Side-chain substitutions in a nanobody against a Rhodospirillales exo-alpha-sialidase

The target, an exo-alpha-sialidase from Rhodospirillales or possibly one domain of it, had this sequence: MTIALVDGFFTEAGSSDQVSLKDRFNLSLHGNFTATVVLQRSFDRGVTWHAVEALTAPIQTTGDEPEAYVNYRLSCTSYTAGPVFYRLSQ

The starting binder was a nanobody (VHH) of 116 residues: EVKLVESGGGLVQPGGSLRLSCAASGSLSNFVLLGWYRQTPGKQRDLVADITSKGYTNYGDSVKGRFTISRDNTKNTVYLQMNSLKPEDTAVYYCYGMDYDVNEYWGQGTQVTVSS

In silico complex, binder last:
Amino acid sequence: MTIALVDGFFTEAGSSDQVSLKDRFNLSLHGNFTATVVLQRSFDRGVTWHAVEALTAPIQTTGDEPEAYVNYRLSCTSYTAGPVFYRLSQ
Amino acid sequence: EVKLVESGGGLVQPGGSLRLSCAASGSLSNFVLLGWYRQTPGKQRDLVADITSKGYTNYGDSVKGRFTISRDNTKNTVYLQMNSLKPEDTAVYYCYGMDYDVNEYWGQGTQVTVSS
């Protein structure tokens, strides 16, 4: 079984590594933080990015990507306090 | 061209209230995220409040319970209701937006001064 996984934490503004996701996937943000994180996807292998959802609080949720070879990342667009712990996986 | 224009700043006494408005040149539905930041000289810009396209809000720790962000899609306007103002709230307040192509937009800022 191959696991697609990006996990880590933000202690400043920045972006996670990207990961290719197809069908159902997990998104986890947790921690005691003040920050804005935007779930983003790319259809062109990371050249351009589009916002899927902005996240401003801890959340445990799933997504569903019907198209193969779509890349996802998390981008922390503003950071005041954290860390922000994150996971994108399937 | 996307523009964000703030209004409603001014001088107010401690304990008073102000409402800031941010008018967008286009539909608010173009933004995944809208918000308010503030900055005092020599300090970095701090989150005051933001609101997602789904209506979820987040507030900076120092303003929780006193400030309320809201949006009116029919007027293409985002509001910041500021109650129980303190001298520490003195700052330039900036409207902020991020669109679905991950472009960021900032207003020119409006001064809020809380002084007796």
């Amino acid at each position: 079984m191959t696991i697609a996984l990006v996990d880590g934490f933000f202690t400043e503004a920045g972006s996670s590594d990207q990961v290719s996701l197809k069908d159902r996937f997990n998104l986890s943000l947790h921690g005691n933080f003040t920050a804005t994180v935007v779930l983003q996807r790319s259809f062109d292998r990371g050249v351009t990015w589009h916002a899927v959802e902005a996240l401003t609080a801890p959340i445990q949720t799933t997504g569903d990507e019907p198209e193969a070879y779509v890349n996802y990342r998390l981008s922390c667009t503003s950071y005041t306090a954290g860390p922000v712990f994150y996971r994108l996986s399937q | 061209e996307v523009k964000l224009v703030e209004s409603g700043g001014g001088l107010v006494q401690p304990g008073g209230s102000l409402r800031l408005s941010c008018a967008a040149s286009g539909s608010l539905s173009n933004f995944v995220l809208l918000g308010w930041y503030r900055q005092t000289p020599g300090k970095q810009r701090d989150l005051v409040a933001d609101i997602t396209s789904k209506g979820y809000t987040n507030y900076g720790d120092s303003v929780k319970g006193r400030f309320t962000i809201s949006r009116d899609n029919t007027k293409n306007t985002v509001y910041l209701q500021m109650n129980s103002l303190k001298p520490e709230d003195t700052a330039v307040y900036y409207c902020y937006g991020m669109d679905y192509d991950v472009n960021e937009y900032w207003g020119q800022g409006t001064q809020v001064t809380v002084s007796s």

The site was made mostly of β-strands and included the target's T36, Q40, T77 and the stretch from W49 to T56. In the starting complex, V32 and L33 of the nanobody's CDR1 lay against the target's A51, E53 and T36. CDR2 reached the target's T36, E53, A54 and T56, while CDR3 met Q40, W49, H50, A51 and T77. All structures and binding effects described here were computed, not measured. Residues are numbered sequentially along each chain, without an antibody numbering scheme. Every substitution was made in the nanobody, and each design was built on and compared with the current lead, the best design up to that point.

The first design, D50N+N58S+Y100W, was predicted to bind better than the starting nanobody. In CDR2, N50 kept the aspartate's hydrogen bond to the target's T36, and S58 rested on the target's T56 as the asparagine had. In CDR3, W100 preserved both the packing on the target's A51 and the backbone-to-backbone hydrogen bond with it. The larger indole may have covered that alanine more fully, but the unchanged contacts did not explain the gain, and no single substitution could be credited. All three were carried forward in the current lead.

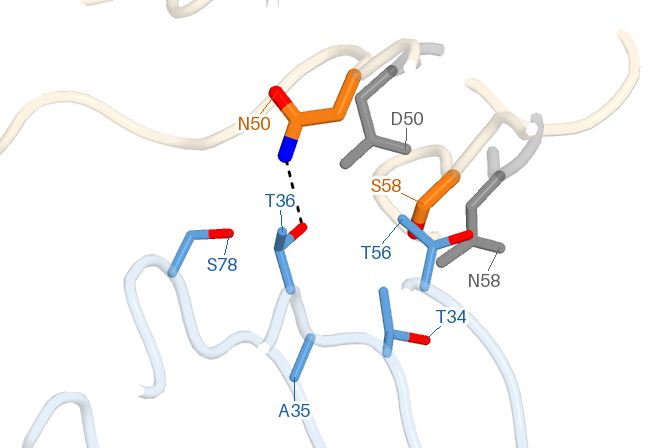
N58S and D50N near the target's T34, A35, T36, T56 and S78, with old side chains in gray, new ones in orange and target residues in blue. Here and below, any dashes link polar atoms that lie close in one sampled model; a bond that most other predictions lack is treated as absent in the text.

Y59F left the ranking about the same. This CDR2 position only grazed the target's T34, whether it held tyrosine or phenylalanine. The tyrosine hydroxyl therefore seemed to contribute little to the interface, and the lead retained Y59.

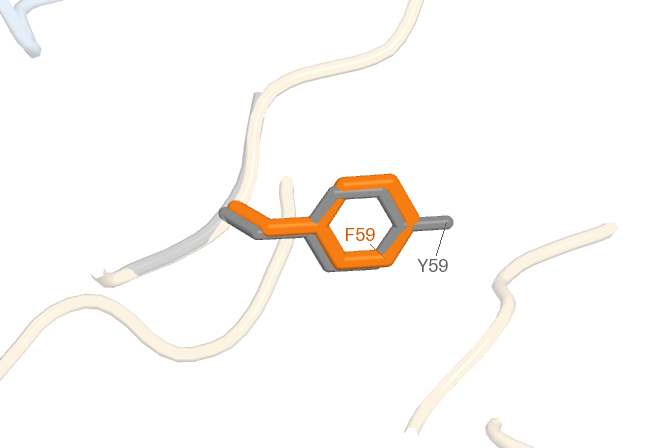
Y59F, with no target residue close enough to be drawn.

With S58L, the nanobody was predicted to bind better. Serine had packed only against the target's T56, whereas leucine extended to T34 and A35 as well. Threonine carries a methyl group beside its hydroxyl, so these residues could offer a modest nonpolar surface, which the branched leucine probably covered better than a short, polar serine. This design became the current lead.

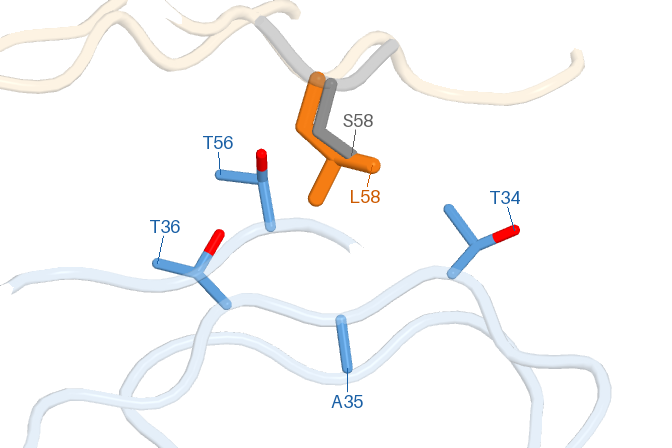
S58L beside the target's T34, A35, T36 and T56.

L58Y+V102H ranked far worse and was discarded. In the lead, L58 covered the target's T34, A35 and T56, and V102 of CDR3 nestled among the target's Q40, W49, H50 and A51. The new complex could not be modelled with confidence, so its contacts were unknown. Both substitutions put a larger, more polar ring in place of an aliphatic side chain, and either could have disturbed the fit.

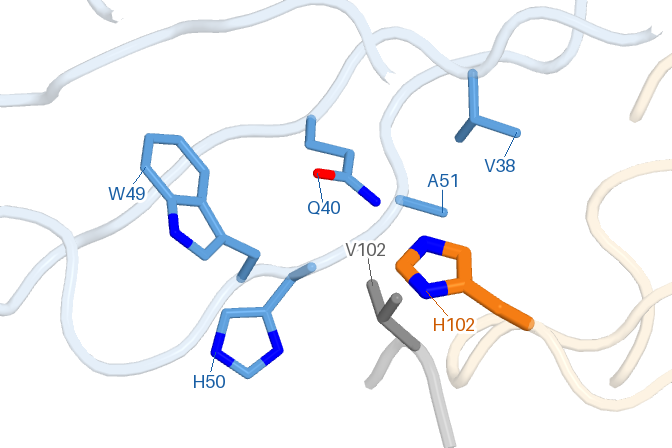
V102H with the target's V38, Q40, W49, H50 and A51.

The next design, L58F+W100Y, was predicted to bind far worse than the lead. F58 still touched the target's T34 and T56 but no longer met A35, perhaps because a flat ring followed the surface less closely than leucine. Y100, the original residue, kept the packing and backbone hydrogen bond at the target's A51. The loss could have arisen at either position, and the lead stood.

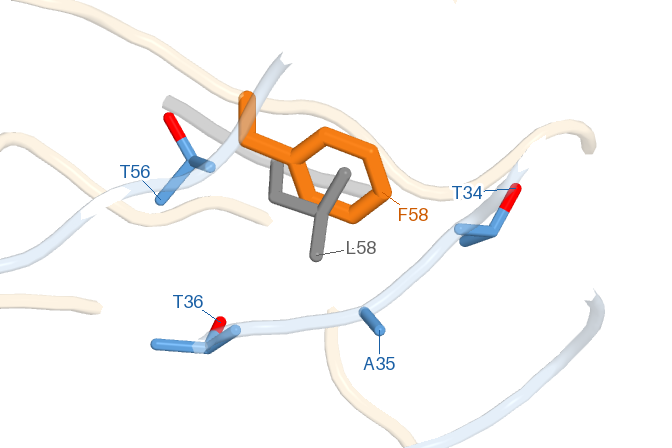
L58F alongside the target's T34, A35, T36 and T56.

L58A+D101N ranked worse, so it too was set aside. Alanine reached only the target's T56, giving up the contacts that leucine had made with T34 and A35. In CDR3, N101 formed a hydrogen bond to the target's H50 just as D101 had. The visible loss was at position 58, although this pair alone could not separate the two effects.

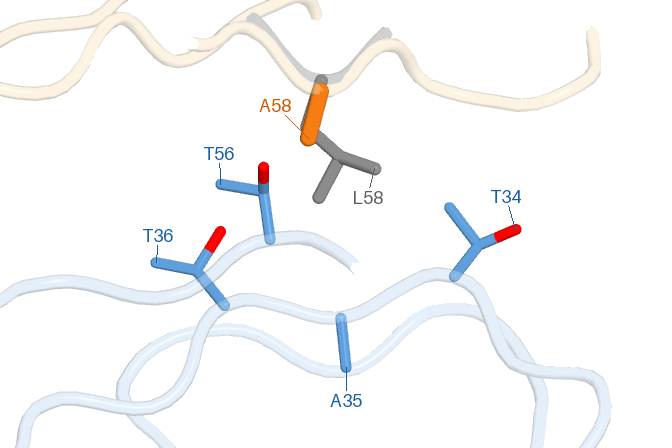
L58A facing the target's T34, A35, T36 and T56.

On its own, D101N made essentially no difference to predicted binding, and the lead kept D101. The hydrogen bond to the target's H50 persisted, suggesting that a neutral amide could serve there as well as a charged carboxylate. This result also pointed to L58A as the likely cause of the previous decline, in keeping with the earlier advantage of leucine over serine.

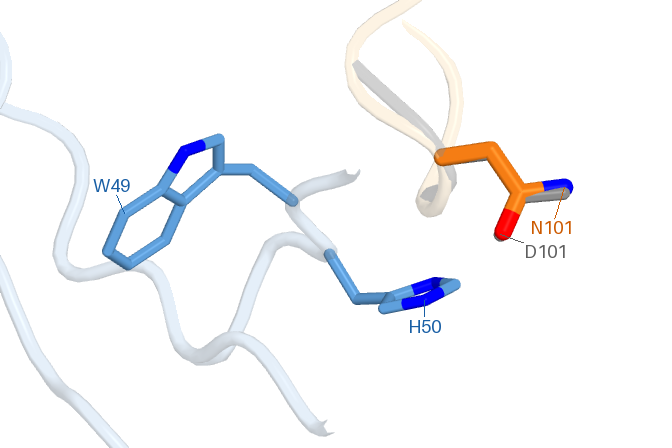
D101N next to the target's W49 and H50.

For T57H+V102N, the prediction was far worse binding, and the lead was unchanged. Position 57 in CDR2 only brushed the target's T56 before and after. N102 formed hydrogen bonds to the target's Q40 and the backbone of W49, but of the valine's packing on Q40, W49, H50 and A51, only that on Q40 remained. A polar group must shed water to enter an interface, so new hydrogen bonds need not repay lost nonpolar contact. That was a plausible explanation here, though T57H was not tested separately.

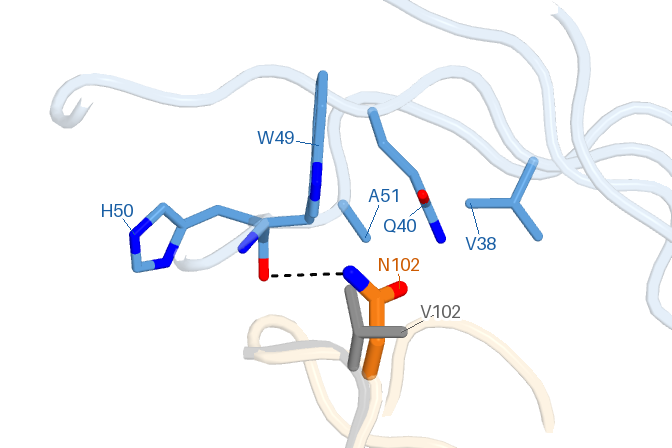
V102N among the target's V38, Q40, W49, H50 and A51.

L58K+D101E ranked far below the lead and was dropped. Lysine packed on the target's T34 and T56 and made hydrogen bonds to the backbone of F33 and T56, but it lost A35 and brought a charge to the patch that leucine had covered. E101 maintained the hydrogen bond to the target's H50 with a longer, more flexible side chain. Either change might have been costly, and again extra hydrogen bonds did not ensure a better rank.

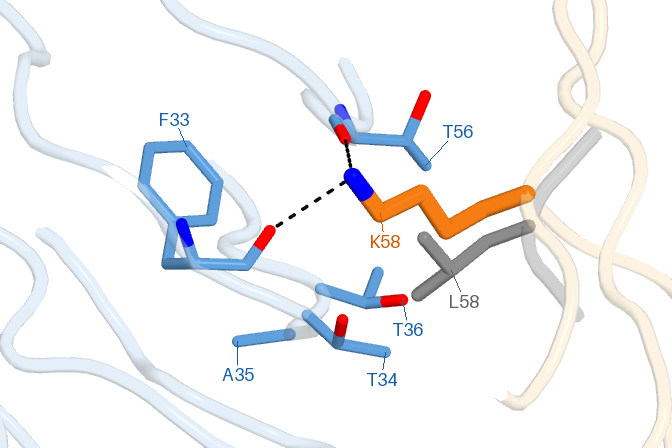
L58K with the target's F33, T34, A35, T36 and T56.

N50D+K54L was predicted to bind about as well as the lead and was not adopted. The restored D50 kept the hydrogen bond to the target's T36. In CDR2, K54 had packed on the target's E53 and formed a salt bridge with it, whereas L54 scarcely reached it. Meanwhile, the nanobody's framework residue L47 gained contact with the target's S78. The salt bridge may have been worth little, as is common for exposed ion pairs, or the other changes may have offset its loss.

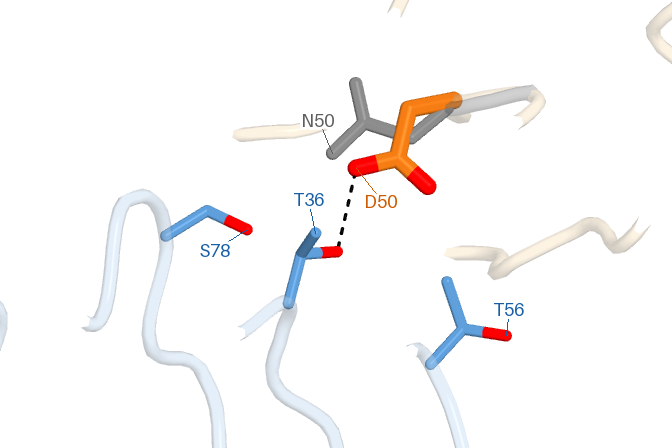
N50D near the target's T36, T56 and S78.

The pair L33M+N50S ranked worse and was not kept. In the lead, L33 of CDR1 packed on the target's T36 and A54, but methionine retained only T36. Serine at position 50 lost the hydrogen bond to the target's T36, probably because it was shorter than asparagine or aspartate. Each substitution removed an interaction, so their shares of the decline remained uncertain.

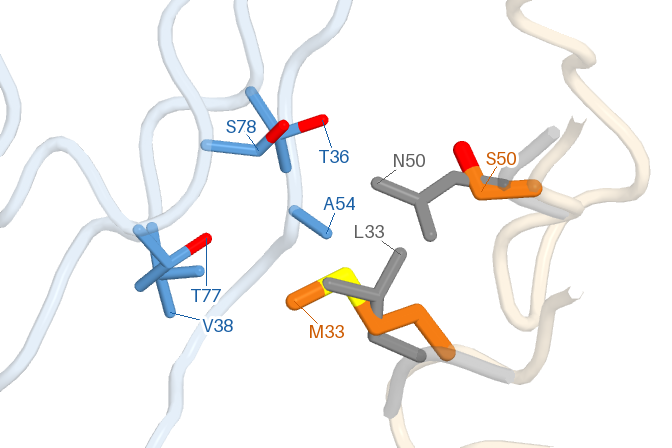
L33M and N50S with the target's T36, V38, A54, T77 and S78.

V32T+V102I was predicted to bind far worse, leaving the lead in place. V32 of CDR1 had lain against the target's A51, E53 and A54, while T32 touched only A51. Threonine resembles valine in shape but exchanges a methyl for a hydroxyl, which may have suited this surface poorly. I102 met the same target residues as valine, namely Q40, W49, H50 and A51, though crowding by its extra carbon could not be excluded.

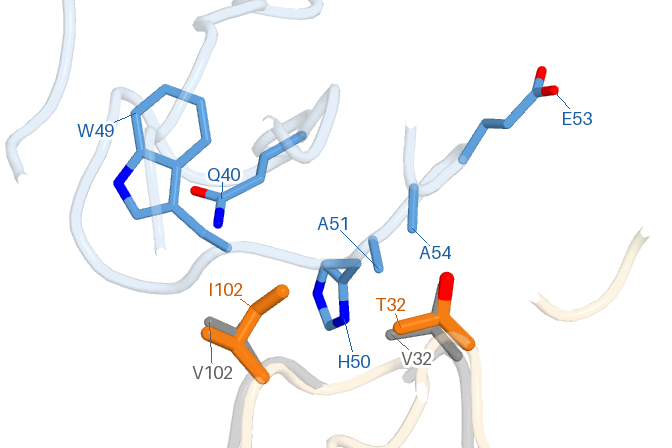
V102I and V32T with the target's Q40, W49, H50, A51, E53 and A54.

The single substitution V32L ranked far worse and was rejected. Leucine kept the contacts with the target's A51, E53 and A54 and even added V38, but the nanobody's V102 lost its packing on the target's W49. The longer side chain may have nudged CDR3 out of position. A conservative change that reached more of the target had thus proved costly, suggesting that position 32 had little room to spare.

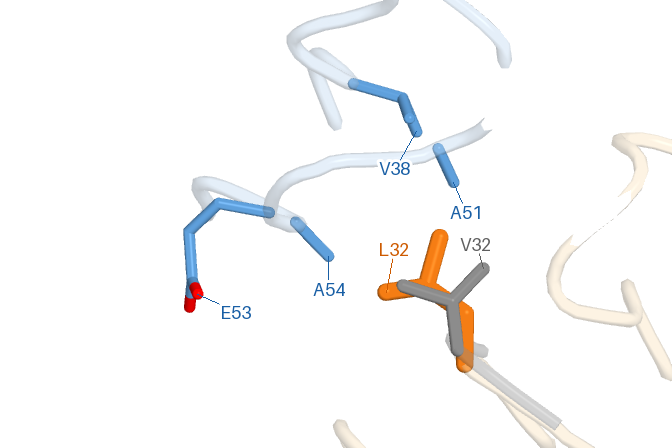
V32L beside the target's V38, A51, E53 and A54.

L33N+D99E also fell far below the lead in rank and went no further. L33 had packed on the target's T36 and A54, while D99 of CDR3 had made only glancing contact with the target's A51. No reliable arrangement of the new complex emerged. Replacing a packed leucine with a polar amide was a possible cause, but an effect of E99 on the shape of CDR3 was also possible.

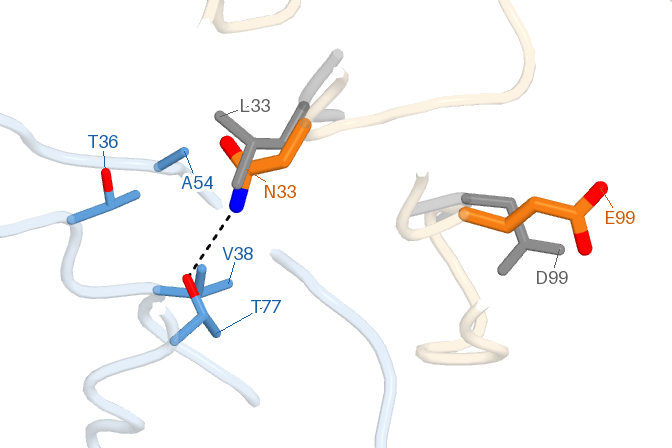
L33N and D99E with the target's T36, V38, A54 and T77.

V32I+L33Y+D101N was predicted to bind worse, and the lead held. I32 preserved the valine's contacts with the target's A51, E53 and A54, and N101 still bonded to H50. Y33 kept the target's T36, exchanged A54 for V38 and formed a hydrogen bond to T77. The nanobody's Y37 also gained one to the target's S78. Since D101N alone had been neutral, the added bulk in CDR1 was the likelier cause, although the contacts did not show which substitution mattered more.

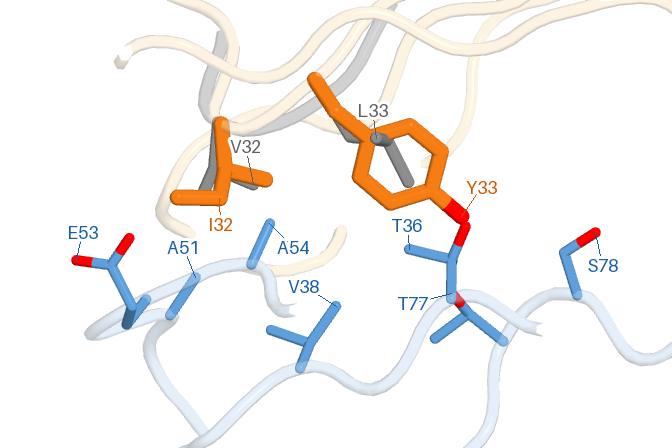
L33Y and V32I with the target's T36, V38, A51, E53, A54, T77 and S78.

N50D+Y56N ranked better. D50 made the same hydrogen bond to the target's T36 as asparagine, and the nanobody's position 56, in CDR2, only skimmed the target's T56 with either side chain. These contacts offered no explanation for the gain. N50D had earlier appeared in a neutral pair, which hinted at a role for Y56N, but neither was tested alone. Both were carried forward in the current lead.

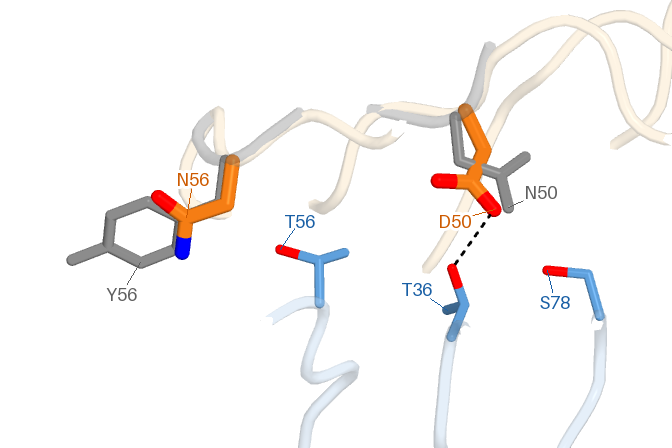
N50D and Y56N near the target's T36, T56 and S78.

Against this lead, M98H+W100F was predicted to bind far worse and was abandoned. M98 of CDR3 had packed on the target's V38, whereas histidine lost that contact and only grazed Q40 and T77. F100 retained the packing and backbone hydrogen bond at the target's A51, but the nanobody's V102 no longer packed on that alanine. A flexible, nonpolar methionine probably suited V38 better than a polar ring, though the smaller aromatic at position 100 may also have loosened the fit.

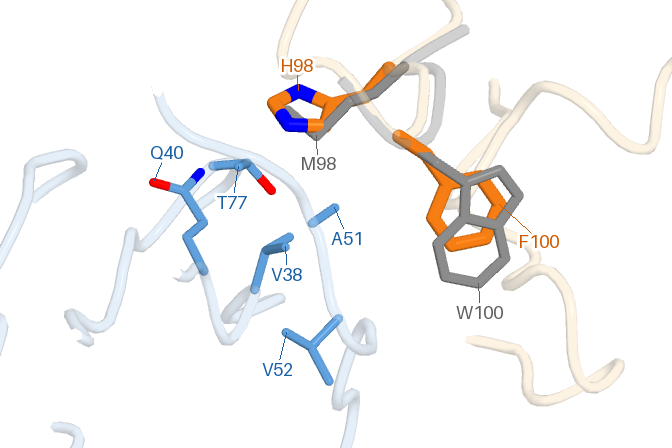
W100F and M98H with the target's V38, Q40, A51, V52 and T77.

L33Y+T52L ranked far worse than the lead and was not retained. Y33 again added packing on the target's V38 and a hydrogen bond to T77, and the nanobody's Y37 again bonded to the target's S78. In CDR2, L52 spread beyond the threonine's contact with the target's A54 to L55 and T56. However, the nanobody's V32 lost the target's E53, and its L58 lost T36. The larger side chains may have made their new contacts by displacing well-seated neighbours.

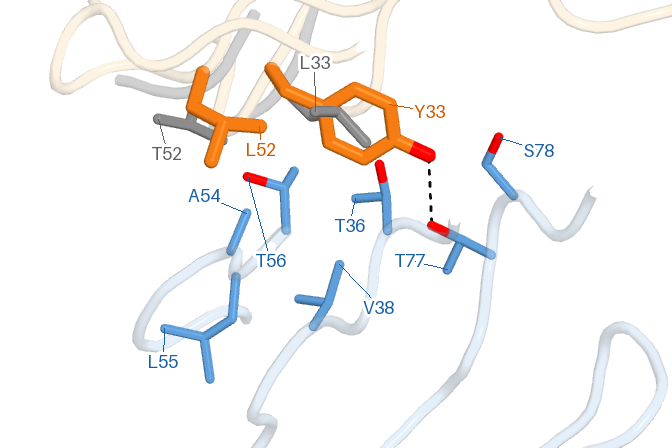
L33Y and T52L with the target's T36, V38, A54, L55, T56, T77 and S78.

The best design overall was the lead formed by N50D+Y56N. Position 50 had returned to aspartate, so it differed from the start by Y56N+N58L+Y100W. It was predicted to bind far better than the starting nanobody, with a confidently modelled interface in which the framework residues L47 and D61 also touched the target's S78 and T80, respectively.

Its sequence was: EVKLVESGGGLVQPGGSLRLSCAASGSLSNFVLLGWYRQTPGKQRDLVADITSKGNTLYGDSVKGRFTISRDNTKNTVYLQMNSLKPEDTAVYYCYGMDWDVNEYWGQGTQVTVSS

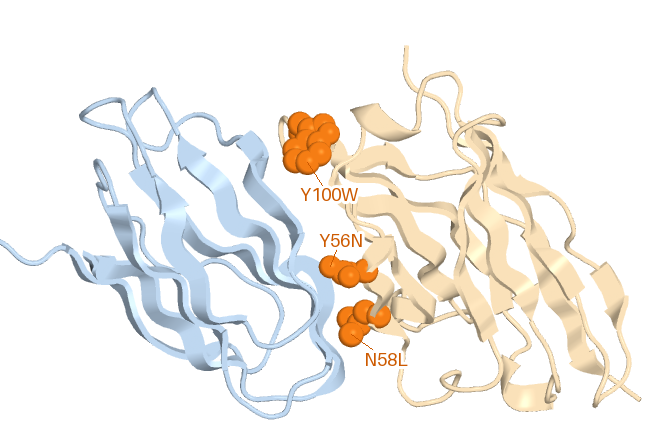
The whole final complex, with the target in pale blue, the binder in pale orange and the side chains that differ from the start as orange spheres.

For this target, the predictions favored closely fitted nonpolar side chains. The clearest cases were leucine at binder position 58, over the target's T34, A35, T36 and T56, and valine at position 32, against A51, E53 and A54. Evidence from combined substitutions also supported keeping the binder's L33 on T36, M98 on V38, T52 on A54, and V102 among Q40, W49, H50 and A51. The best design had tryptophan at position 100, packed on the target's A51 and paired with its backbone, and asparagine at the peripheral position 56. Aspartate or asparagine served at position 50 to bond with the target's T36, and at position 101 to bond with H50, while the salt bridge to the target's E53 appeared dispensable in the one pair that removed it.

The predictions disfavored designs that enlarged binder positions 32, 33 or 52, put a small, aromatic or charged residue at 58, or placed polar side chains at 32, 33, 98 or 102. Most of those changes were tested only in combination, but across them, added contacts and hydrogen bonds repeatedly failed to improve the ranking when existing packing was lost.